Biochemist: An arginine stands out on a loop beside a largely helical site on our target, a bacterial metalloregulator of the ArsR/SmtB transcription factor family. What does a nanobody need to bind there?

The target is: MDDKLLDELSLRAEIFKAMGHPSRLLILDTLAVGPRPVTDLANLVGDNMSTVSRHLSVLRTAGLIDSRRSANQIFYYLKVPCLPRFSACIQAEVKNRRKSRREDGSEPKCTQDCGLGGLSCQEP

The starting nanobody is: QVQLVESGGGLVQSGDSLRLSCTASGRIDDFLLMGWYRQAPGKRRELVADILSGGGTFYADSVKGRFTISRDNTKDTVYLQMNSLKPEDTAVYYCNAYDTARVVQYWGKGTQVTVSS

Computed backbone of the complex, before any changes:
């Protein structure tokens, strides 16, 4: 393994680790709309200020968000403009899994033509 | 093709209440965030309140304690209850919704609220 390739993959892995928490995903999705002060993010997430500040630090260290001061408030904003589209791709997969489970609650028995690759997955 | 339609604006006197409604053409539980912005003449559009699909809310300092945002998924509607209205609340109020799946914000056409002293 090339040491340069391992370093690059390790940096990407740290980004995914930073995203790997429901509150941090919510923060990232919320910041896609526009910059917000930390107090707003705490209210929207439903956590105390110290917990939200810890999440923001994790995201900022990973380079996903940054802050700036405006008047007497610190605002956070999203640094990675492609992130909302990546999140949308993952959300589409999440919705597919919920749709499949919702239909009858059992694991599909896969045959051909399942709608997403020609597999039929419906026999209880 | 989501459409947001606001209603409930009007002319009222200081101290009165109004309830704004925003009805979506799609189910509102499909949106991560829905909210209300307002724009007074000569001023920038500002966030008034918003509500997450899970129920978490935010209010601008200027409206805290007076305004309440809520969602009713059975009617695909988001409400802004505005109590103790002041002339400073005079503005066009816009409904906003954020769809994370499409990475799109939707805006209503606005409803006028005028508060006379």
């Amino acid at each position: 393994m090339d040491d340069k390739l391992l370093d690059e993959l390790s940096l990407r892995a740290e980004i995914f680790k930073a995203m790997g928490h429901p509150s941090r995903l919510l923060i990232l999705d919320t910041l896609a709309v526009g910059p917000r002060p930390v107090t707003d993010l705490a209210n929207l997430v439903g956590d105390n200020m110290s917990t939200v500040s810890r999440h923001l630090s994790v995201l900022r260290t990973a380079g996903l968000i940054d802050s700036r001061r405006s008047a007497n408030q610190i605002f956070y904003y999203l640094k990675v403009p492609c992130l909302p589209r990546f999140s949308a791709c993952i959300q589409a997969e999440v919705k597919n899994r919920r749709k499949s489970r919702r239909e009858d609650g059992s694991e599909p028995k896969c045959t051909q033509d399942c709608g997403l690759g020609g597999l039929s997955c419906q026999e209880p | 093709q989501v459409q947001l339609v606001e209603s409930g604006g009007g002319l009222v006197q200081s101290g009165d209440s109004l309830r704004l409604s925003c009805t979506a053409s799609g189910r509102i539980d499909d949106f991560l965030l829905m909210g209300w912005y307002r724009q007074a003449p000569g001023k920038r559009r500002e966030l008034v309140a918003d509500i997450l699909s899970g129920g978490g809310t935010f209010y601008a300092d200027s409206v805290k304690g007076r305004f309440t945002i809520s969602r009713d998924n059975t009617k695909d509607t988001v409400y802004l209850q505005m109590n103790s209205l002041k002339p400073e609340d005079t503005a066009v109020y816009y409904c906003n919704a954020y769809d994370t799946a499409r990475v799109v914000q939707y805006w209503g056409k606005g409803t006028q609220v005028t508060v006379s002293s």

Structural biologist: All the structures and effects here come from computation, not experiment. Numbering is sequential along each chain, with no antibody scheme. That arginine is the target's Arg36, and it faces the binder's CDR2. Each candidate is made from the template, the best design so far, and compared with it.

Biochemist: Take V103P in CDR3, where the valine rests against the target's Pro84 and Arg85.

Structural biologist: Predicted affinity falls, and no reliable pose emerges. Proline may restrict the loop's backbone unfavorably.

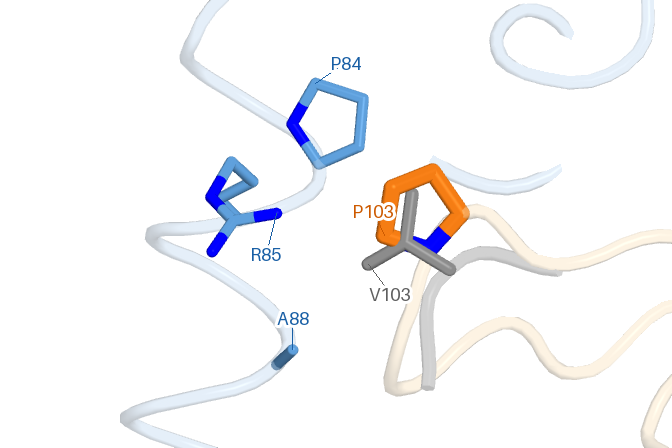
V103P, with the old side chain in gray, the new in orange, and target Pro84, Arg85 and Ala88 in blue. These views use one predicted model apiece and draw its polar contacts as dashes; a bond that most other predictions lack is treated as absent in the text.

Biochemist: What about T100N? That CDR3 threonine lies against the target's Asp29.

Structural biologist: It is expected to reduce affinity. Asparagine's placement is uncertain, so contacts offer no explanation.

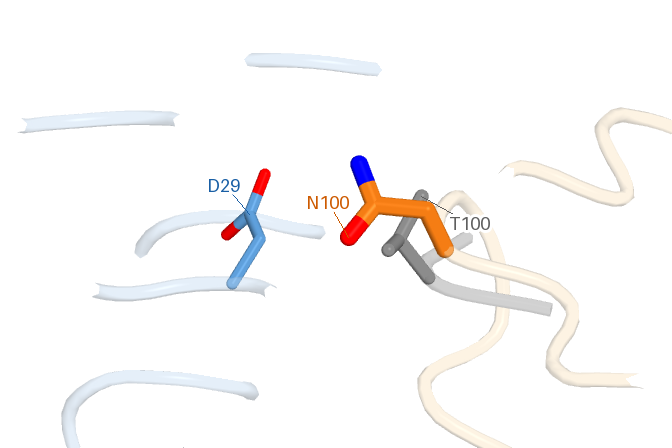
T100N beside target Asp29.

Biochemist: D50S replaces the CDR2 aspartate that forms a salt bridge with the target's Arg36.

Structural biologist: Predicted affinity drops. The pose is unresolved, but neutral serine cannot supply the charge pairing, which is the likely cost.

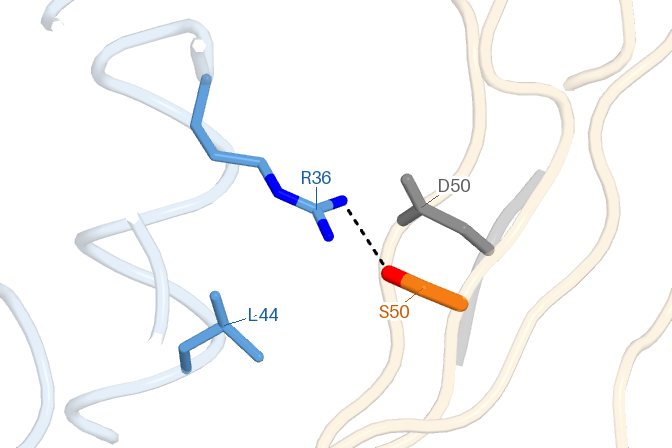
D50S with target Arg36 and Leu44.

Biochemist: And V103M/Q105W? In CDR3, Val103 meets the target's Pro84 and Arg85, while Gln105 grazes its Val33.

Structural biologist: The pair lowers predicted affinity and leaves the binding mode unclear. Either larger side chain might be hard to accommodate.

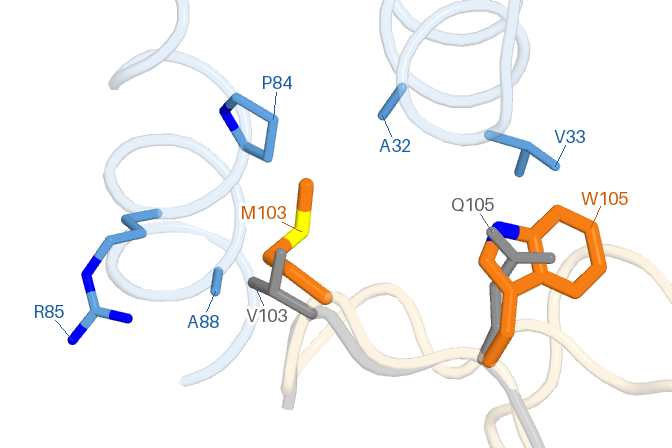
V103M/Q105W with target Ala32, Val33, Pro84 and Arg85.

Biochemist: G56S adds a side chain where CDR2 brushes the target's Asn43 and Leu44.

Structural biologist: Affinity is expected to fall. Without a dependable pose, the cause stays open.

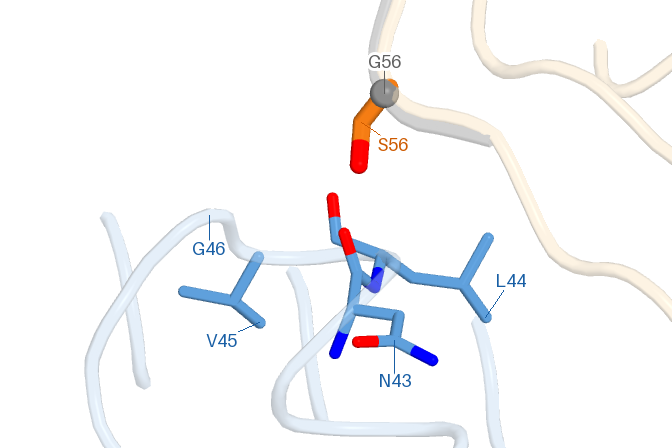
G56S near target Asn43, Leu44, Val45 and Gly46.

Biochemist: In CDR1, Leu32 sits against the target's Asp29. What does L32R do?

Structural biologist: It reduces predicted affinity. No trustworthy pose shows a salt bridge, and leucine's nonpolar packing may matter more than a charge opposite that aspartate.

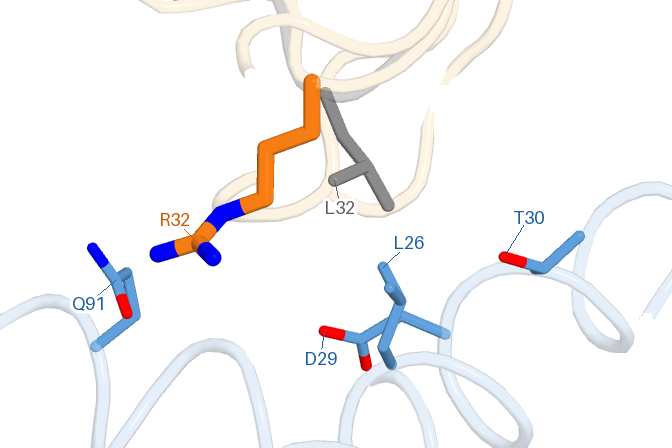
L32R with target Leu26, Asp29, Thr30 and Gln91.

Biochemist: F58L changes the CDR2 phenylalanine lying against the target's Asp40.

Structural biologist: Predicted affinity is about the same, so the template stays. Leucine's contacts are uncertain, but the aromatic ring seems dispensable.

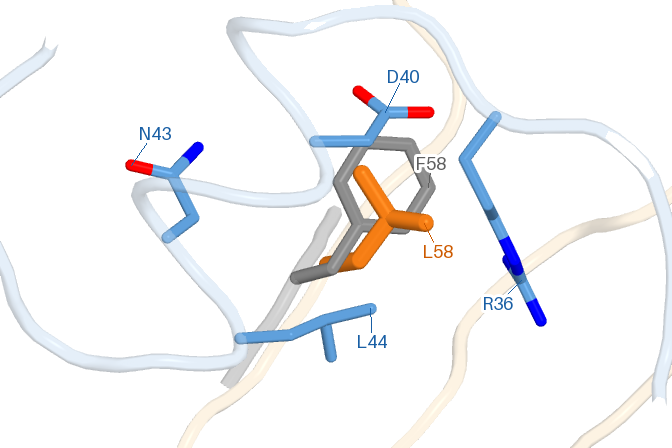
F58L with target Arg36, Asp40, Asn43 and Leu44.

Biochemist: And F58Y, adding a hydroxyl to that same ring by the target's Asp40?

Structural biologist: Here predicted affinity falls. There is no settled pose, though the extra bulk may be unwelcome.

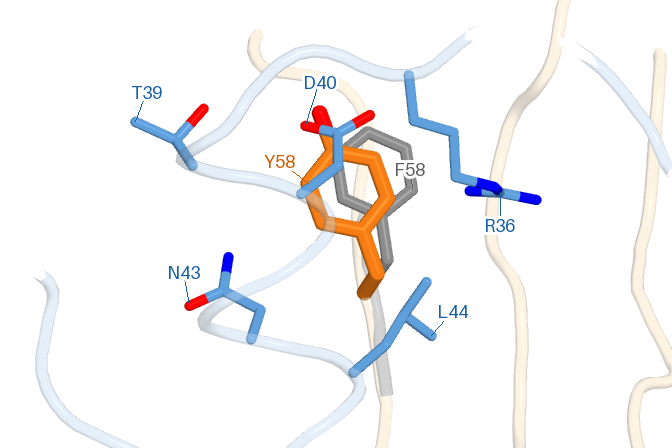
F58Y with target Arg36, Thr39, Asp40 and Leu44.

Biochemist: Next door, the binder's Thr57 only skims the target's Asn43 and Leu44. How does T57V fare?

Structural biologist: That substitution is expected to reduce affinity. Valine has a similar shape, so losing polarity may be responsible, but the geometry is too uncertain to tell.

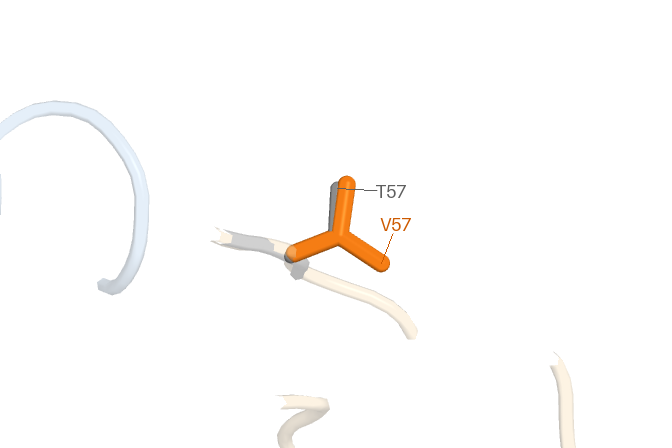
T57V, with no target residue near enough to draw.

Biochemist: T57H puts histidine at that same lightly touching position.

Structural biologist: Predicted affinity rises, and this candidate becomes the template. Histidine still only skims the target's Asn43 and Leu44, but elsewhere the binder's Asp30 gains a salt bridge with target Lys95. The benefit may therefore be indirect, through a shift in how the nanobody sits.

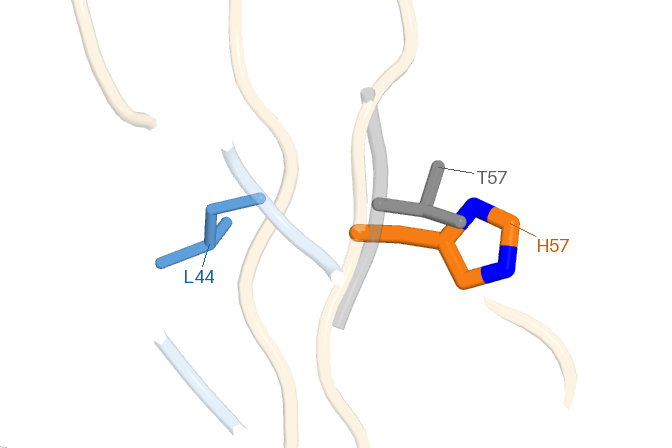
T57H beside target Leu44.

Biochemist: In this template, the binder's Gln105 leans on the target's Val33 and hydrogen-bonds to its backbone. What about Q105R?

Structural biologist: Expected affinity declines. Arginine's contacts are unclear; its longer, charged side chain may fail to reproduce that hydrogen bond.

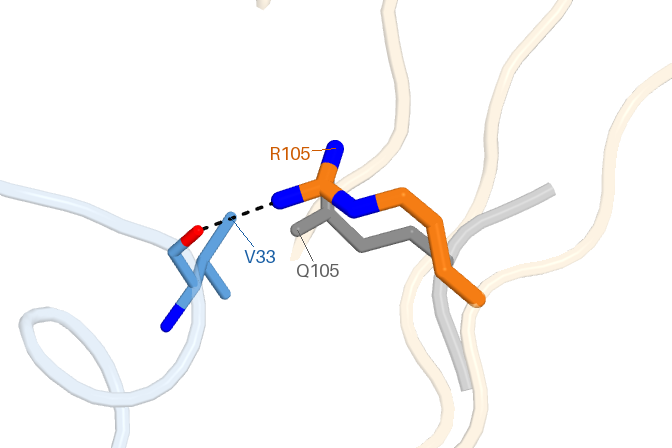
Q105R beside target Val33.

Biochemist: D50E/R102W alters both the aspartate paired with the target's Arg36 and a CDR3 arginine that just reaches its Arg85.

Structural biologist: Predicted affinity falls sharply, with no convincing pose. Glutamate's extra length could upset the salt bridge, or tryptophan could disturb CDR3. Their effects cannot be separated.

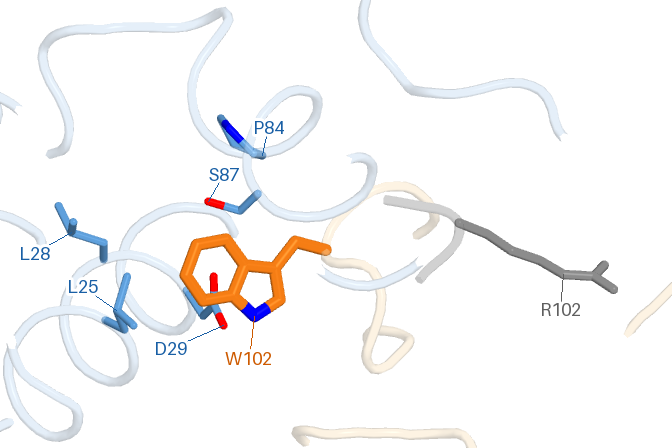
R102W with target Leu25, Leu28, Asp29, Pro84 and Ser87.

Biochemist: L52M swaps the CDR2 leucine nestled against the target's Leu26 and Leu44.

Structural biologist: Predicted affinity is essentially unchanged, and the template keeps leucine. Methionine holds both contacts and adds target Thr30, suggesting that either hydrophobic side chain suits this patch.

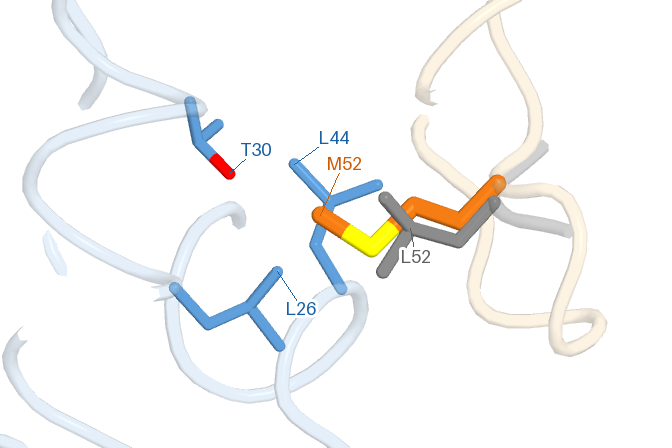
L52M with target Leu26, Thr30 and Leu44.

Biochemist: What of F58Y/T100N together? The binder's Phe58 now contacts the target's Asp40 and Leu44, while Thr100 scarcely reaches its Ala88.

Structural biologist: Predicted affinity holds about level, and neither is carried forward. Tyrosine keeps the same partners, and asparagine hydrogen-bonds to target Asp29. The binder's Ala101 gains packing with target Gln91, and its Asp30 trades the salt bridge to target Lys95 for a backbone hydrogen bond. Meanwhile, binder Gln105 loses its hydrogen bond to target Val33, and binder Arg27 approaches the target's like-charged Arg102. Gains and losses may cancel. Each substitution alone lowers predicted affinity in the starting design, so context seems to matter.

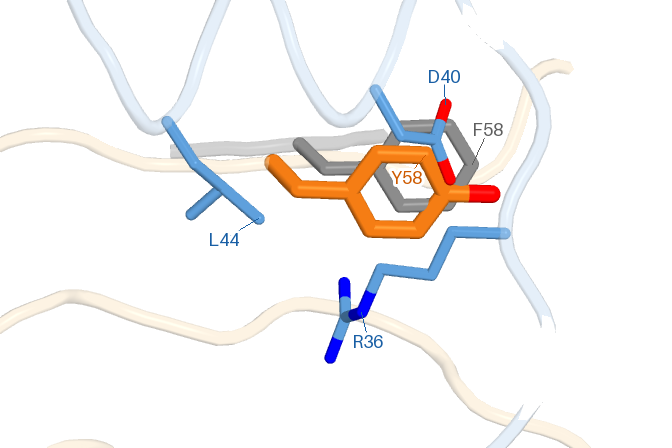
F58Y with target Arg36, Asp40 and Leu44.

Biochemist: D50F puts an aromatic ring in place of the aspartate bridging to the target's Arg36.

Structural biologist: It is expected to reduce affinity greatly. The pose is unreliable, but losing the charge while adding bulk is a plausible cause.

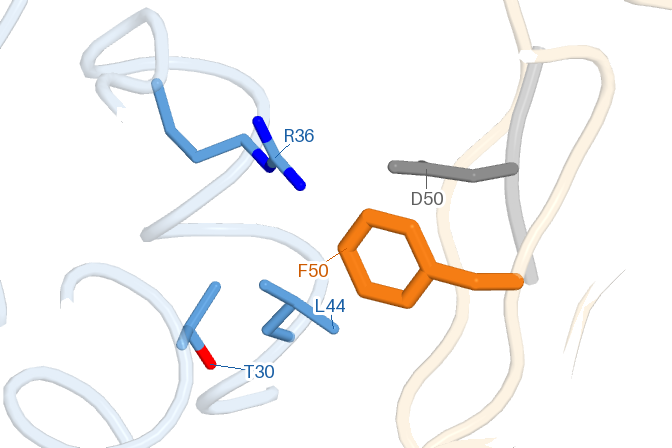
D50F with target Thr30, Arg36 and Leu44.

Biochemist: F58A leaves just a methyl group where phenylalanine meets the target's Asp40 and Leu44.

Structural biologist: Predicted affinity rises greatly, and F58A joins T57H in the template. Alanine touches the same two residues, so the partners alone don't explain it. Perhaps a small side chain lets CDR2 settle more comfortably, which would fit leucine and tyrosine bringing no gain.

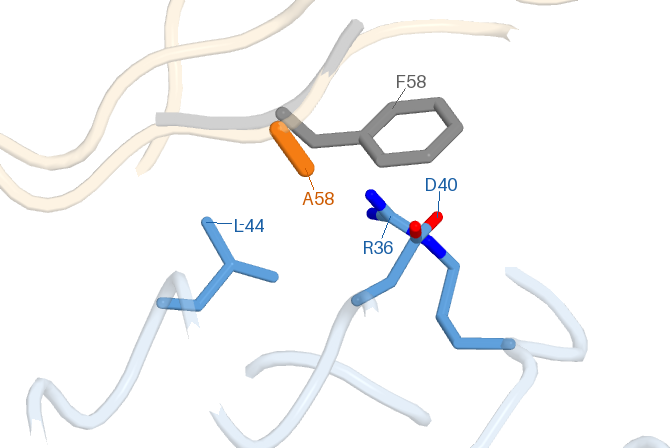
F58A with target Arg36, Asp40 and Leu44.

Biochemist: And G56R/A101Q? The binder's Gly56 has only glancing contact with the target's Asn43 and Leu44, as does CDR3's Ala101 with target Ala88 and Gln112.

Structural biologist: The pair is expected to enhance affinity, and both enter the template. Arginine lies along the target's Leu44, Val45 and Gly46, while glutamine rests against its Gln91 and Lys95. The longer side chains probably extend the interface, though neither can be credited alone.

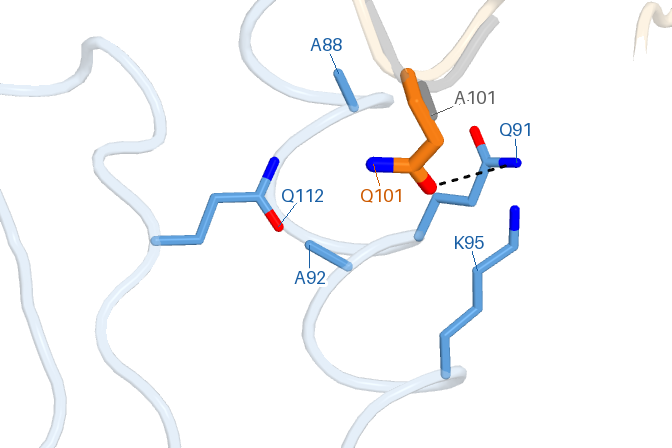
A101Q with target Ala88, Gln91, Ala92, Lys95 and Gln112.

Biochemist: Which design comes out best overall?

Structural biologist: The one carrying G56R/T57H/F58A/A101Q. Its predicted affinity is far above the starting nanobody's, and its interface is modelled with confidence.

Its sequence is: QVQLVESGGGLVQSGDSLRLSCTASGRIDDFLLMGWYRQAPGKRRELVADILSGGRHAYADSVKGRFTISRDNTKDTVYLQMNSLKPEDTAVYYCNAYDTQRVVQYWGKGTQVTVSS

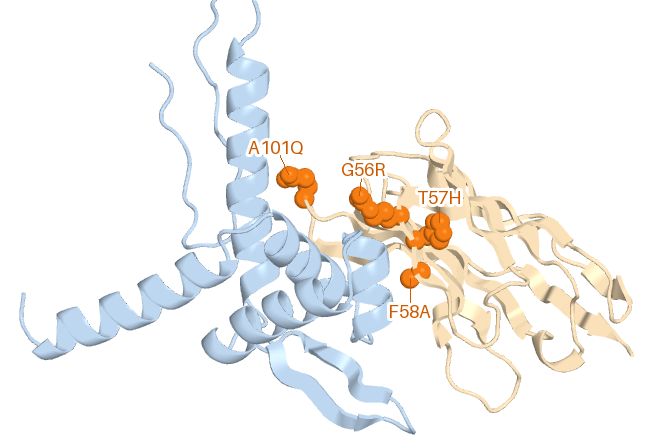
The whole final complex, with the target in pale blue, the binder in pale orange, and side chains that differ from the start as orange spheres.

Biochemist: So what does this target want from a binder?

Structural biologist: The predictions favor an aspartate at binder position 50 to pair with the target's Arg36, which framework Leu47 also touches. They favor hydrophobic packing across the helices: binder Leu32 against target Leu26 and Asp29, Leu52 or a methionine against target Leu26 and Leu44, and Val103 against target Pro84 and Arg85. The binder's Leu33 covers target Thr30, and its Tyr98 covers target Ala32 and Val33, though no candidate varies those two positions.

In CDR2, they favor a small alanine at 58 and histidine at 57, with arginine at 56 supported only alongside glutamine at 101. Neutral polar side chains supply CDR3's hydrogen bonds, from Thr100 to target Gln91 and from Gln105 to the backbone of target Val33.

They argue against replacing the binder's Asp50, and against arginine at 32 or 105, proline at 103, serine at 56, valine at 57, and the bulky V103M/Q105W pair.